Side-chain replacements in a nanobody against a Rhizobium NIPSNAP protein

The target is a NIPSNAP family protein from Rhizobium, possibly a single domain of it.

Target sequence: MITCHLRYIIDAYKIAEFEDYARRWIPIVNRMGGTHHGYFLPSEGASNVAVALFSFPSFTAYEAYRNRMAADAECQATLELEAKNRSIISYERSFMRPVLG

Starting nanobody, numbered sequentially along the chain: QVQLQESGGGLVQAGGSLRLSCAASAALSLFVLVGWYRQAPGKERAAAAAASRGGDTDAADSVKGRFTISRDNAKNTVYLQMNSLKPEDTAVYYCAAEDSRRIGGRYWGQGTQVTVSS

Predicted complex (target, then binder):
Amino acid sequence: MITCHLRYIIDAYKIAEFEDYARRWIPIVNRMGGTHHGYFLPSEGASNVAVALFSFPSFTAYEAYRNRMAADAECQATLELEAKNRSIISYERSFMRPVLG
Amino acid sequence: QVQLQESGGGLVQAGGSLRLSCAASAALSLFVLVGWYRQAPGKERAAAAAASRGGDTDAADSVKGRFTISRDNAKNTVYLQMNSLKPEDTAVYYCAAEDSRRIGGRYWGQGTQVTVSS
Repeated sequence: MITCHLRYIIDAYKIAEFEDYARRWIPIVNRMGGTHHGYFLPSEGASNVAVALFSFPSFTAYEAYRNRMAADAECQATLELEAKNRSIISYERSFMRPVLG
Repeated sequence: QVQLQESGGGLVQAGGSLRLSCAASAALSLFVLVGWYRQAPGKERAAAAAASRGGDTDAADSVKGRFTISRDNAKNTVYLQMNSLKPEDTAVYYCAAEDSRRIGGRYWGQGTQVTVSS
């Protein structure tokens, strides 16, 4: 089991756009063999940092998801919408070993 | 622009071994995940092996125990050691790398042919 961690620097004036992006992405990951643990948006603290976490059984399962994304219309539409909205200033992807109880 | 270049493909007898190399034009430390894919005639491209920047690796069930991915950060090169090769391993093998900071994007090599004869 591996967990993909995404740390976003977002435009604080576009939180609603980023939230829409996040809501679209959660079911996509879930139907492509992953488990999405959710997006975590600013509440108290830095106004422009968000985090997302989702898991796959292995790196090769994550790679299969990435390959399927390229051909999926909903994924491409979501990426195109974000390219238009520009709610994400930057992000960093990393992988972690989960401990889930 | 990052470029990936595979080498080491060729014709090999069943039961034999090959080592594929993938030279990157940038430091491997920039890639959170590197991997090898293969595409057999008439099949979809499928992941064969992957390695994280931190050194964790895995392989697809169909090749587990026979294929091993490794990284040489000093040479900016990713390897795939393929042992106990079978005719069904015949495919074009592609190197891929994922930047930690690029949305939706990854880098692909041009591919190298591996042919396993009976």

All structures and binding outcomes here are computed predictions, and none comes from an assay.

The first step puts glutamine in place of Arg106 in the nanobody's CDR3, where arginine forms a salt bridge with target Glu63 and lies against the like-charged target Arg66. I'd call this replacement neutral for predicted binding, and the starting design remains the running best. Glutamine only grazes Arg66. The lost attraction and the relieved repulsion may roughly cancel.

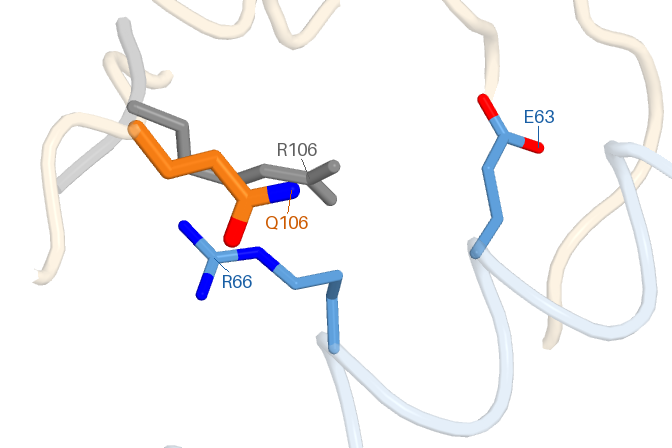
Glutamine in place of Arg106 near target Glu63 and Arg66, with the old side chain gray, the new one orange and target residues blue. The close-ups each come from a single predicted structure, whose polar contacts are dashed; a bond that most other predictions lack is treated as absent in the text.

Next comes alanine in place of CDR3 Ser100, whose backbone hydrogen-bonds to that of Arg93 in a target strand. The replacement has essentially no effect on predicted binding and is not kept. Alanine makes the same backbone bond, which suggests that the serine hydroxyl adds little.

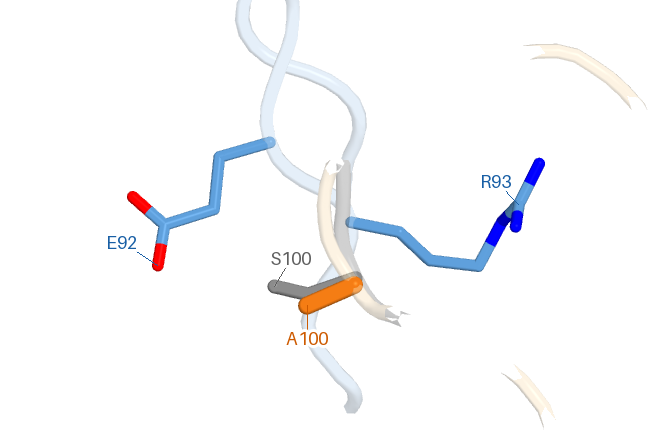
Alanine in place of Ser100, with target Glu92 and Arg93.

Step three tries phenylalanine in place of Leu33 in CDR1. The leucine nestles among target Phe59, Tyr62 and Glu63 on a helix and Phe95 on a strand. If this replacement were made, binding would be expected to suffer, so leucine stays. The variant cannot be placed reliably on the target. Although the patch is largely aromatic, it may lack room for another rigid ring.

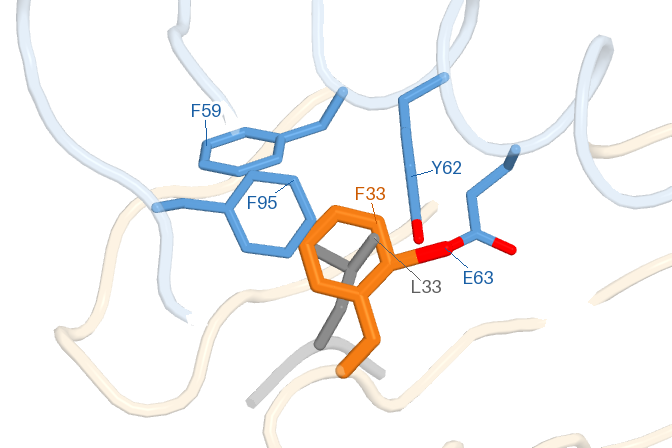
Phenylalanine in place of Leu33, with target Phe59, Tyr62, Glu63 and Phe95.

Step four puts asparagine in place of CDR3 Glu98, which forms salt bridges with target Arg66 and Arg93, hydrogen-bonds to target Tyr62 and sits near the like-charged target Glu63. When it is introduced, predicted binding is essentially unchanged, and glutamate is retained. Asparagine hydrogen-bonds to Glu63 and Arg66. These bonds, and the removal of a repulsion, plausibly offset the lost salt bridges.

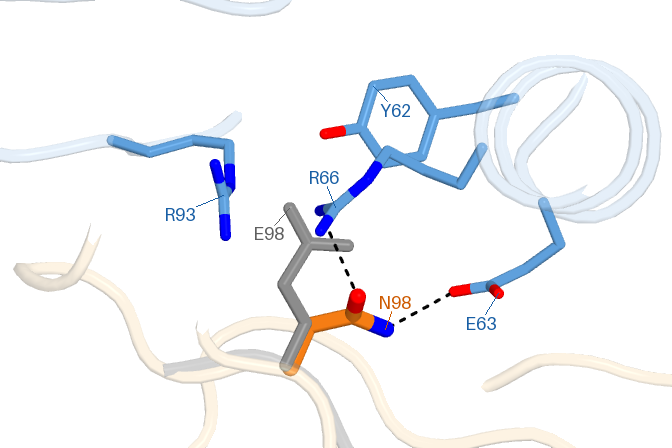
Asparagine in place of Glu98, with target Tyr62, Glu63, Arg66 and Arg93.

Step five combines valine in place of Arg102 with leucine in place of Arg106, both in CDR3. Arg102 bonds to target Tyr91 through its backbone, while Arg106 meets target Glu63 and Arg66. I'd call the pair neutral for modelled binding, and neither is adopted. Valine keeps the backbone bond, and leucine rests against Arg66 without a salt bridge. Neither positive charge appears essential.

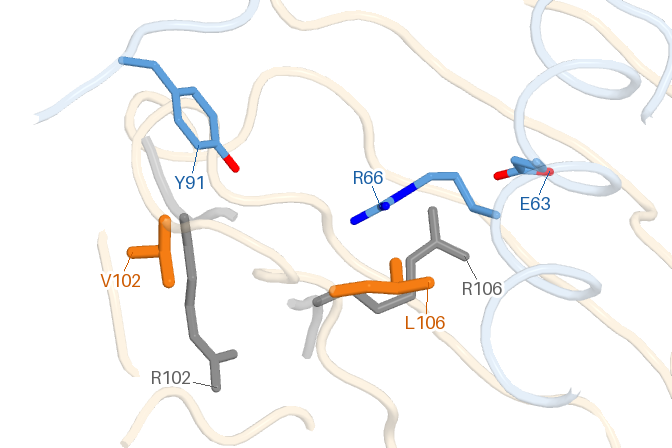
Valine in place of Arg102 and leucine in place of Arg106, with target Glu63, Arg66 and Tyr91.

Step six puts methionine in place of Ile103 and valine in place of Gly104 in CDR3. The isoleucine contacts target Ile88 and Tyr91, and the glycine just brushes target Arg66 and Tyr91. Together they improve predicted binding, and this design becomes the running best. Methionine keeps the isoleucine's partners, reaches target Tyr21 and bonds to Arg66 through its backbone, while valine meets target Leu79. Fuller coverage of this hydrophobic surface is a likely reason, though the two contributions cannot be separated.

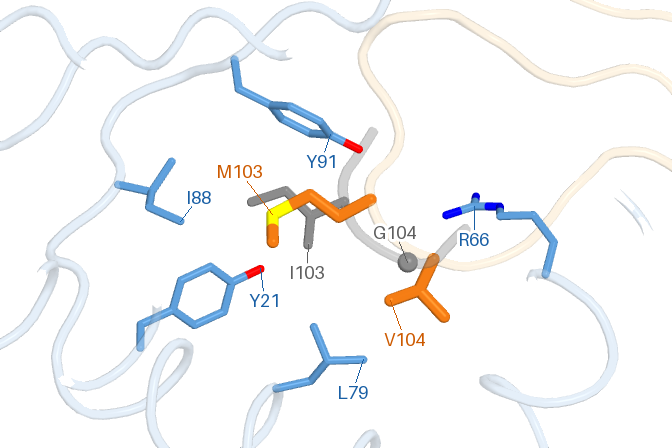
Methionine in place of Ile103 and valine in place of Gly104, with target Tyr21, Arg66, Leu79, Ile88 and Tyr91.

Step seven pairs phenylalanine in place of Leu33, at the target's aromatic patch, with proline in place of CDR2 Ala50, which touches target Phe59. If both were made, predicted binding would be severely compromised, so the running best stands. No dependable complex emerges. Phenylalanine is already unfavorable alone, and proline may also distort the nanobody strand that carries it.

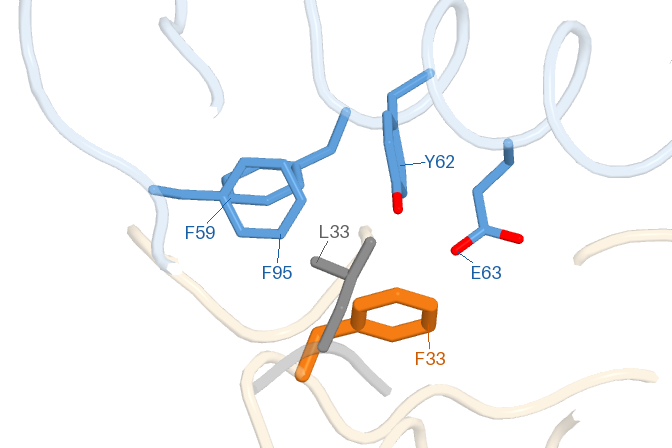
Phenylalanine in place of Leu33, with target Phe59, Tyr62, Glu63 and Phe95.

Step eight tries valine in place of both Leu33 and Glu98, which respectively contact the target's aromatic patch and pair with target Arg66 and Arg93. When these enter the running best, computed binding is greatly weakened, and both are discarded. The variant's position on the target is uncertain. Valine may be too short at 33, and at 98 it lacks the polar groups that both glutamate and asparagine offer. Either could be responsible.

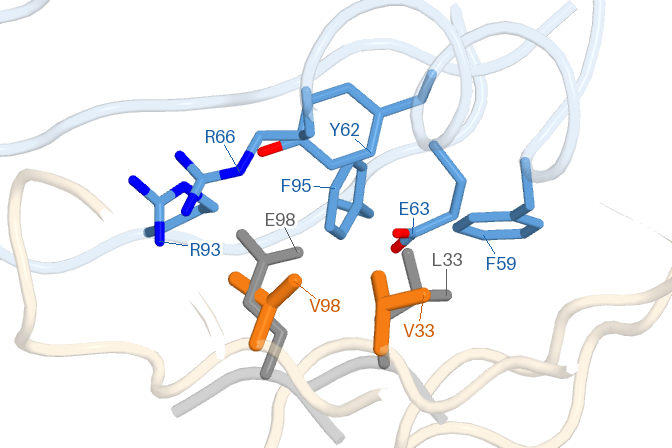
Valine in place of both Leu33 and Glu98, with target Phe59, Tyr62, Glu63, Arg66, Arg93 and Phe95.

Step nine puts tyrosine in place of Met103, which touches target Tyr21, Ile88 and Tyr91 and makes a backbone bond to target Arg66. I'd call tyrosine a loser for predicted binding, and methionine stays. The ring lies against target Leu79 and Tyr91, and the backbone now bonds to Tyr91, but the contacts with Tyr21, Ile88 and Arg66 disappear. An aliphatic chain seems to fit this recess better than a broad ring.

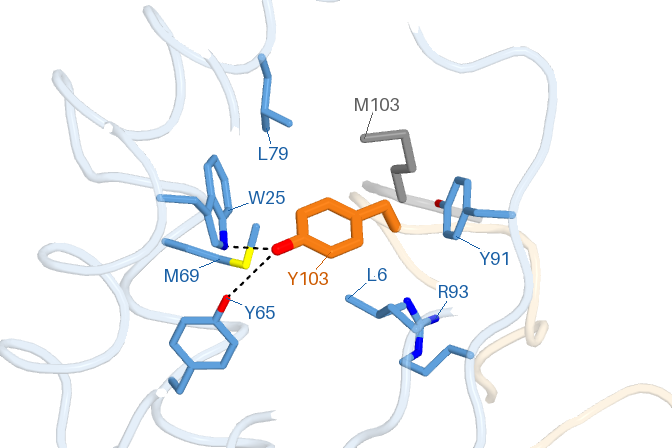
Tyrosine in place of Met103, with target residues including Leu79, Tyr91 and Arg93.

Step ten puts proline in place of Arg106, which now has a salt bridge to target Glu63 and a hydrogen bond to target Asn67. Proline greatly improves predicted binding and joins the running best. It scarcely meets target Arg66, but the nanobody's framework gains contacts, with Arg45 hydrogen-bonding to Asn67 and Ala47 touching Glu63. Because earlier removals of this arginine were neutral, losing the charge is probably not the whole explanation. Proline may hold CDR3 in a favorable shape.

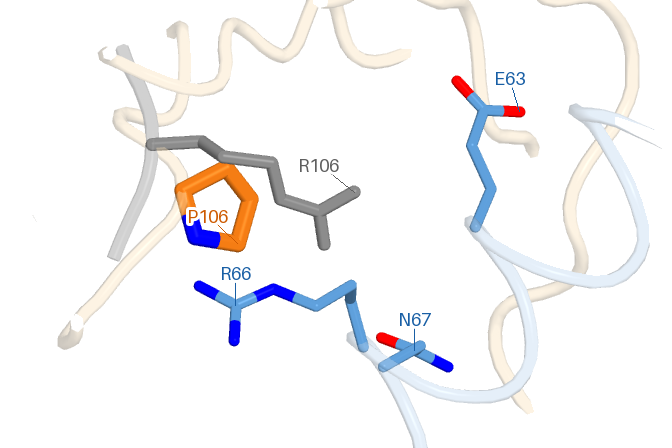
Proline in place of Arg106, with target Glu63, Arg66 and Asn67.

Step eleven combines glycine in place of CDR1 Val32, which rests on target Arg93 and Phe95, with serine in place of Ala50, now against target Phe59, Thr60 and Glu63. If these were made, modelled binding would fall sharply, so neither is kept. The prediction settles on no trustworthy arrangement. Glycine removes a hydrophobic side chain and serine adds a hydroxyl in close quarters, and either might be costly.

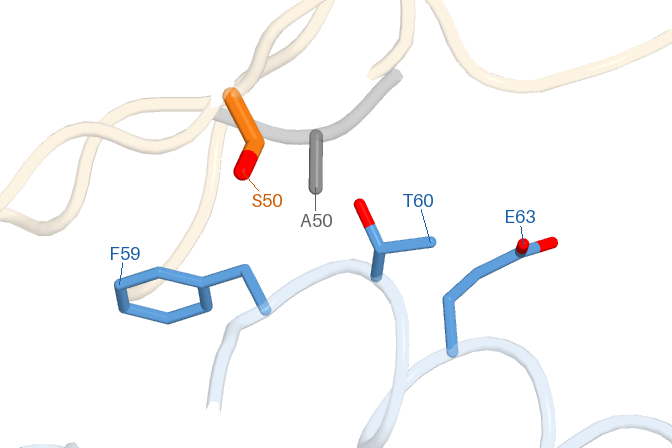
Serine in place of Ala50, with target Phe59, Thr60 and Glu63.

Step twelve joins phenylalanine in place of Leu33, amid the target's aromatic residues, with proline in place of Ser100, the backbone partner of target Arg93. When both are introduced, predicted binding is much weaker, and the running best is unchanged. No credible binding geometry is found. Proline lacks an amide hydrogen and could disrupt the backbone pairing, but the accompanying phenylalanine obscures its effect.

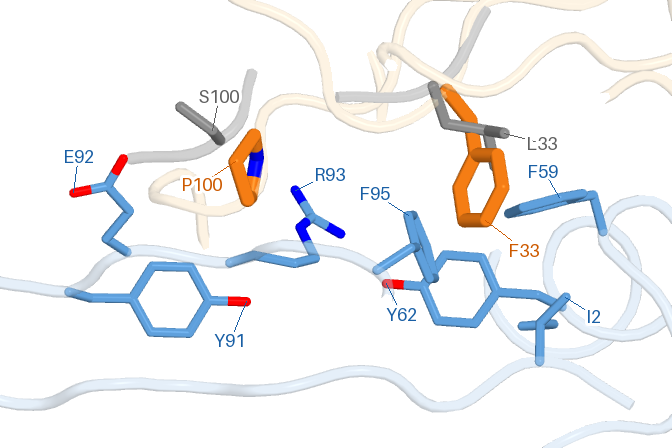
Phenylalanine in place of Leu33 and proline in place of Ser100, laid onto the earlier design's pose, with target residues including Phe59, Tyr62, Arg93 and Phe95.

Step thirteen tries arginine in place of Gly35 in CDR1, which makes only glancing contact with target Glu63. I'd call arginine a heavy loser for predicted binding, and it is dropped. It lies against Glu63 and hydrogen-bonds to target Thr60 and the backbone of target Phe59. However, framework Tyr37 loses its bond to the Glu63 backbone, and both it and framework Arg45 lose contacts with target Asn67. The long side chain probably pushes the framework off the helix.

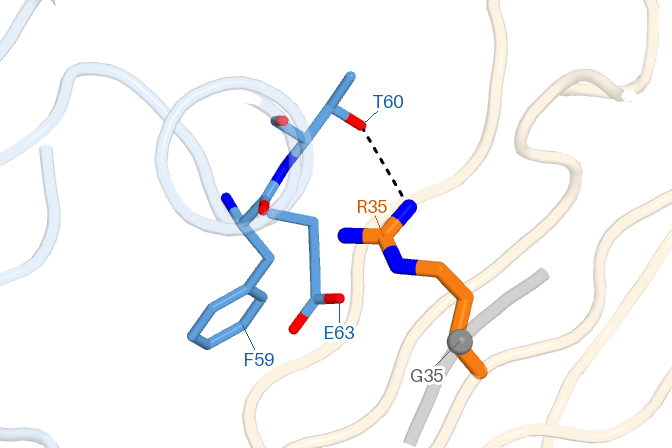
Arginine in place of Gly35, with target Phe59, Thr60 and Glu63.

Step fourteen puts tyrosine in place of Val32 and lysine in place of Leu33. The valine touches target Arg93 and Phe95, and the leucine target Phe59, Tyr62 and Phe95. The pair strongly weakens computed binding and is set aside. With no reliable complex to inspect, crowding by tyrosine and burial of the lysine charge are both possible causes.

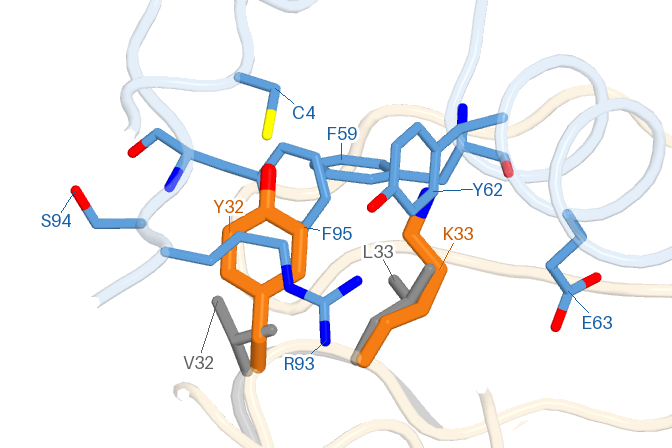
Tyrosine in place of Val32 and lysine in place of Leu33, laid onto the earlier design's pose, with target residues including Phe59, Tyr62, Arg93 and Phe95.

Step fifteen combines glutamate in place of CDR2 Asp58 with isoleucine in place of CDR3 Arg101. The aspartate touches target Ser58 and hydrogen-bonds to the backbone of target Phe59 and Thr60 and to the Thr60 side chain. The arginine only skims target Tyr91 and Glu92. If both were made, binding would be expected to drop steeply, so neither is carried forward. Glutamate keeps the backbone bonds but loses the side-chain bond, and isoleucine hardly engages the target. Aspartate may cap the helix more neatly, although these modest differences do not fully explain the loss.

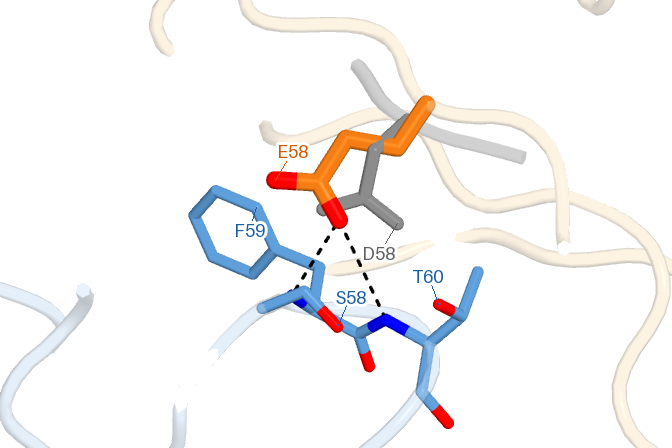
Glutamate in place of Asp58, with target Ser58, Phe59 and Thr60.

Step sixteen puts isoleucine in place of Leu33, at the aromatic patch, and serine in place of CDR3 Gly105, which brushes target Arg66. When they enter the running best, predicted binding is greatly weakened, and both are rejected. Each new residue keeps its predecessor's partners, but the nanobody's Arg102 and Met103 lose their backbone bonds to target Arg93 and Arg66, respectively. Serine might reshape the loop or isoleucine might shift the fit, and the contacts do not settle which.

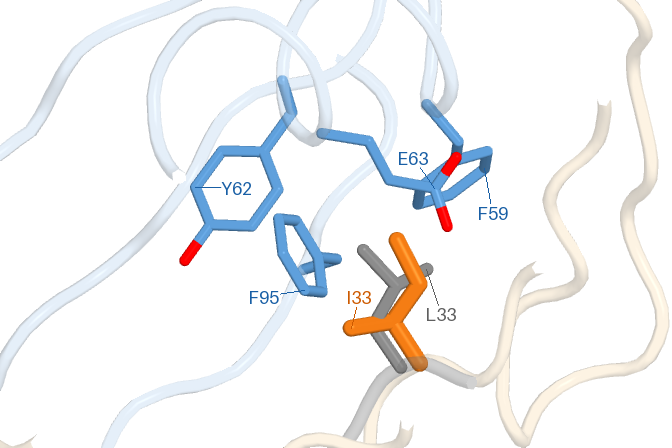
Isoleucine in place of Leu33, with target Phe59, Tyr62, Glu63 and Phe95.

Step seventeen puts alanine in place of Gly35, close to target Glu63, and glutamine in place of Ser100, paired with the backbone of target Arg93. I'd call this combination a winner for predicted binding, and it becomes the running best. Alanine rests against Glu63, and the nanobody's Leu33 and Tyr37 regain contacts with that residue. Glutamine preserves the backbone pairing and adds packing and a hydrogen bond with target Glu92. A methyl group may fill a gap too small for arginine, and glutamine reaches further than serine, but neither replacement is tested alone.

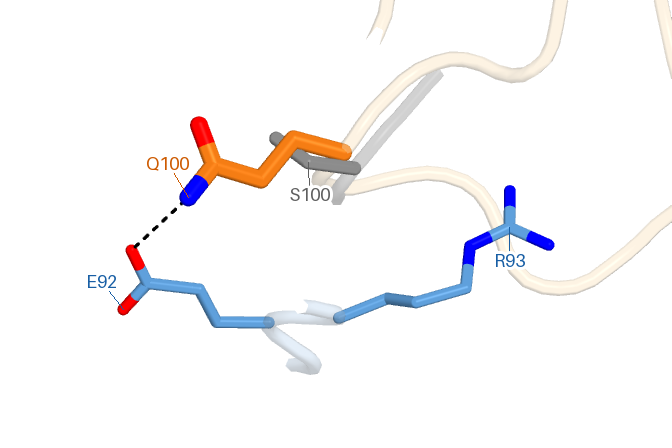
Glutamine in place of Ser100, with target Glu92 and Arg93.

Step eighteen tries isoleucine in place of Ala50, which touches target Phe59 and Thr60, with asparagine in place of Pro106, at the fringe of target Arg66. These replacements markedly weaken modelled binding and are not kept. Isoleucine extends to target Glu63 and asparagine hydrogen-bonds to Arg66, yet the nanobody's Leu33 and Ala35 lose touch with Glu63. Extra bulk at 50 may displace these neighbors, and any loop restraint from proline is also gone.

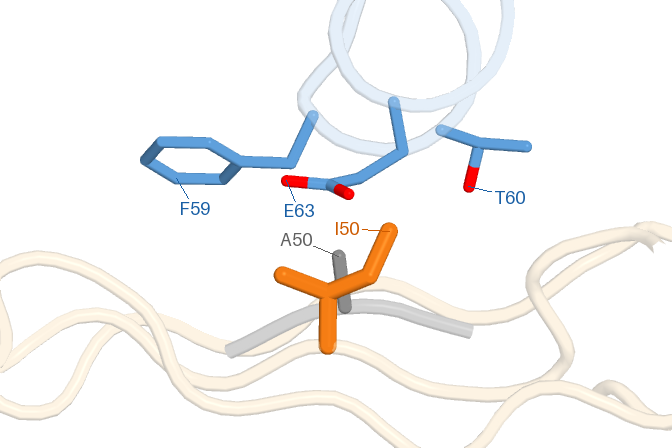
Isoleucine in place of Ala50, with target Phe59, Thr60 and Glu63.

Step nineteen puts valine in place of Leu33 and asparagine in place of Ala50, whose side chains both touch target Phe59. If these were made, predicted binding would be badly compromised, so the running best stands. The variant has no convincing placement on the target. A shorter residue at 33 and a larger polar one at 50 could each spoil the packing around Phe59.

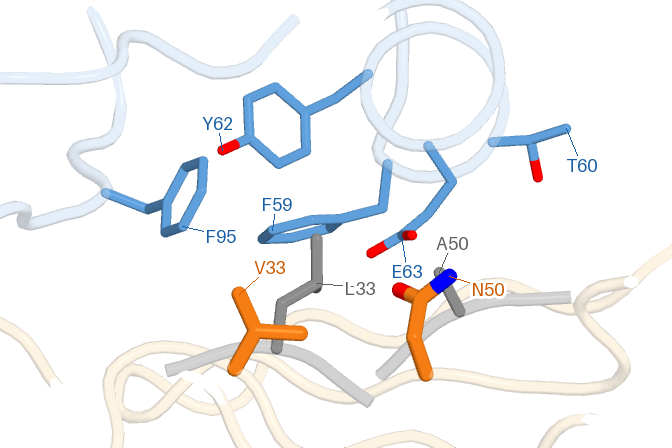
Valine in place of Leu33 and asparagine in place of Ala50, with target Phe59, Thr60, Tyr62, Glu63 and Phe95.

The best design overall is that of step seventeen, carrying Ala35, Gln100, Met103, Val104 and Pro106. It is predicted to bind far better than the starting nanobody, with a confidently modelled interface.

Final sequence: QVQLQESGGGLVQAGGSLRLSCAASAALSLFVLVAWYRQAPGKERAAAAAASRGGDTDAADSVKGRFTISRDNAKNTVYLQMNSLKPEDTAVYYCAAEDQRRMVGPYWGQGTQVTVSS

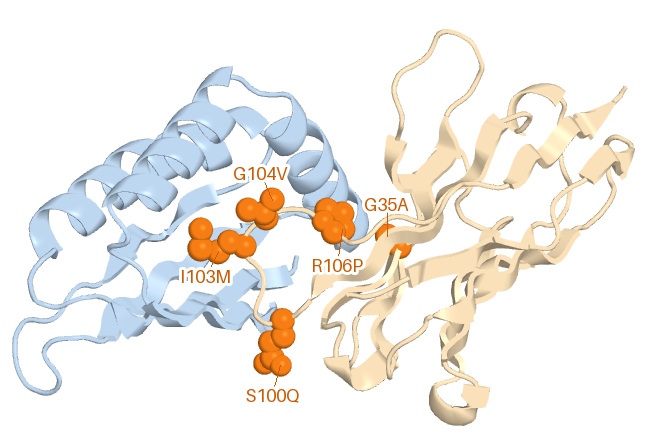
The final complex, with the target pale blue, the nanobody pale orange and side chains that differ from the start as orange spheres.

Against this target, the predictions favor a close, mostly nonpolar fit around its Phe59, Tyr62, Glu63 and Phe95, supplied by the nanobody's Val32, Leu33 and small alanines at 35 and 50. Nanobody Asp58 caps the start of the target helix, while framework Tyr37 and Arg45 hold target Glu63 and Asn67. In CDR3, the predictions favor a polar residue at 98 facing target Arg66, a backbone at 100 that pairs with target Arg93, and a glutamine there that reaches target Glu92. They also favor flexible methionine at 103 against target Tyr21, Ile88 and Tyr91, accompanied by Val104, and proline at 106 despite its slight direct contact.

The replacements to avoid on these predictions are phenylalanine at 33, arginine at 35 and tyrosine at 103. Every other variant altering 32, 33, 50, 58 or 105 also fares poorly, although each carries a second replacement. Preserving the snug fit along the target's helix and strand appears to matter more than adding hydrogen bonds or keeping a particular salt bridge.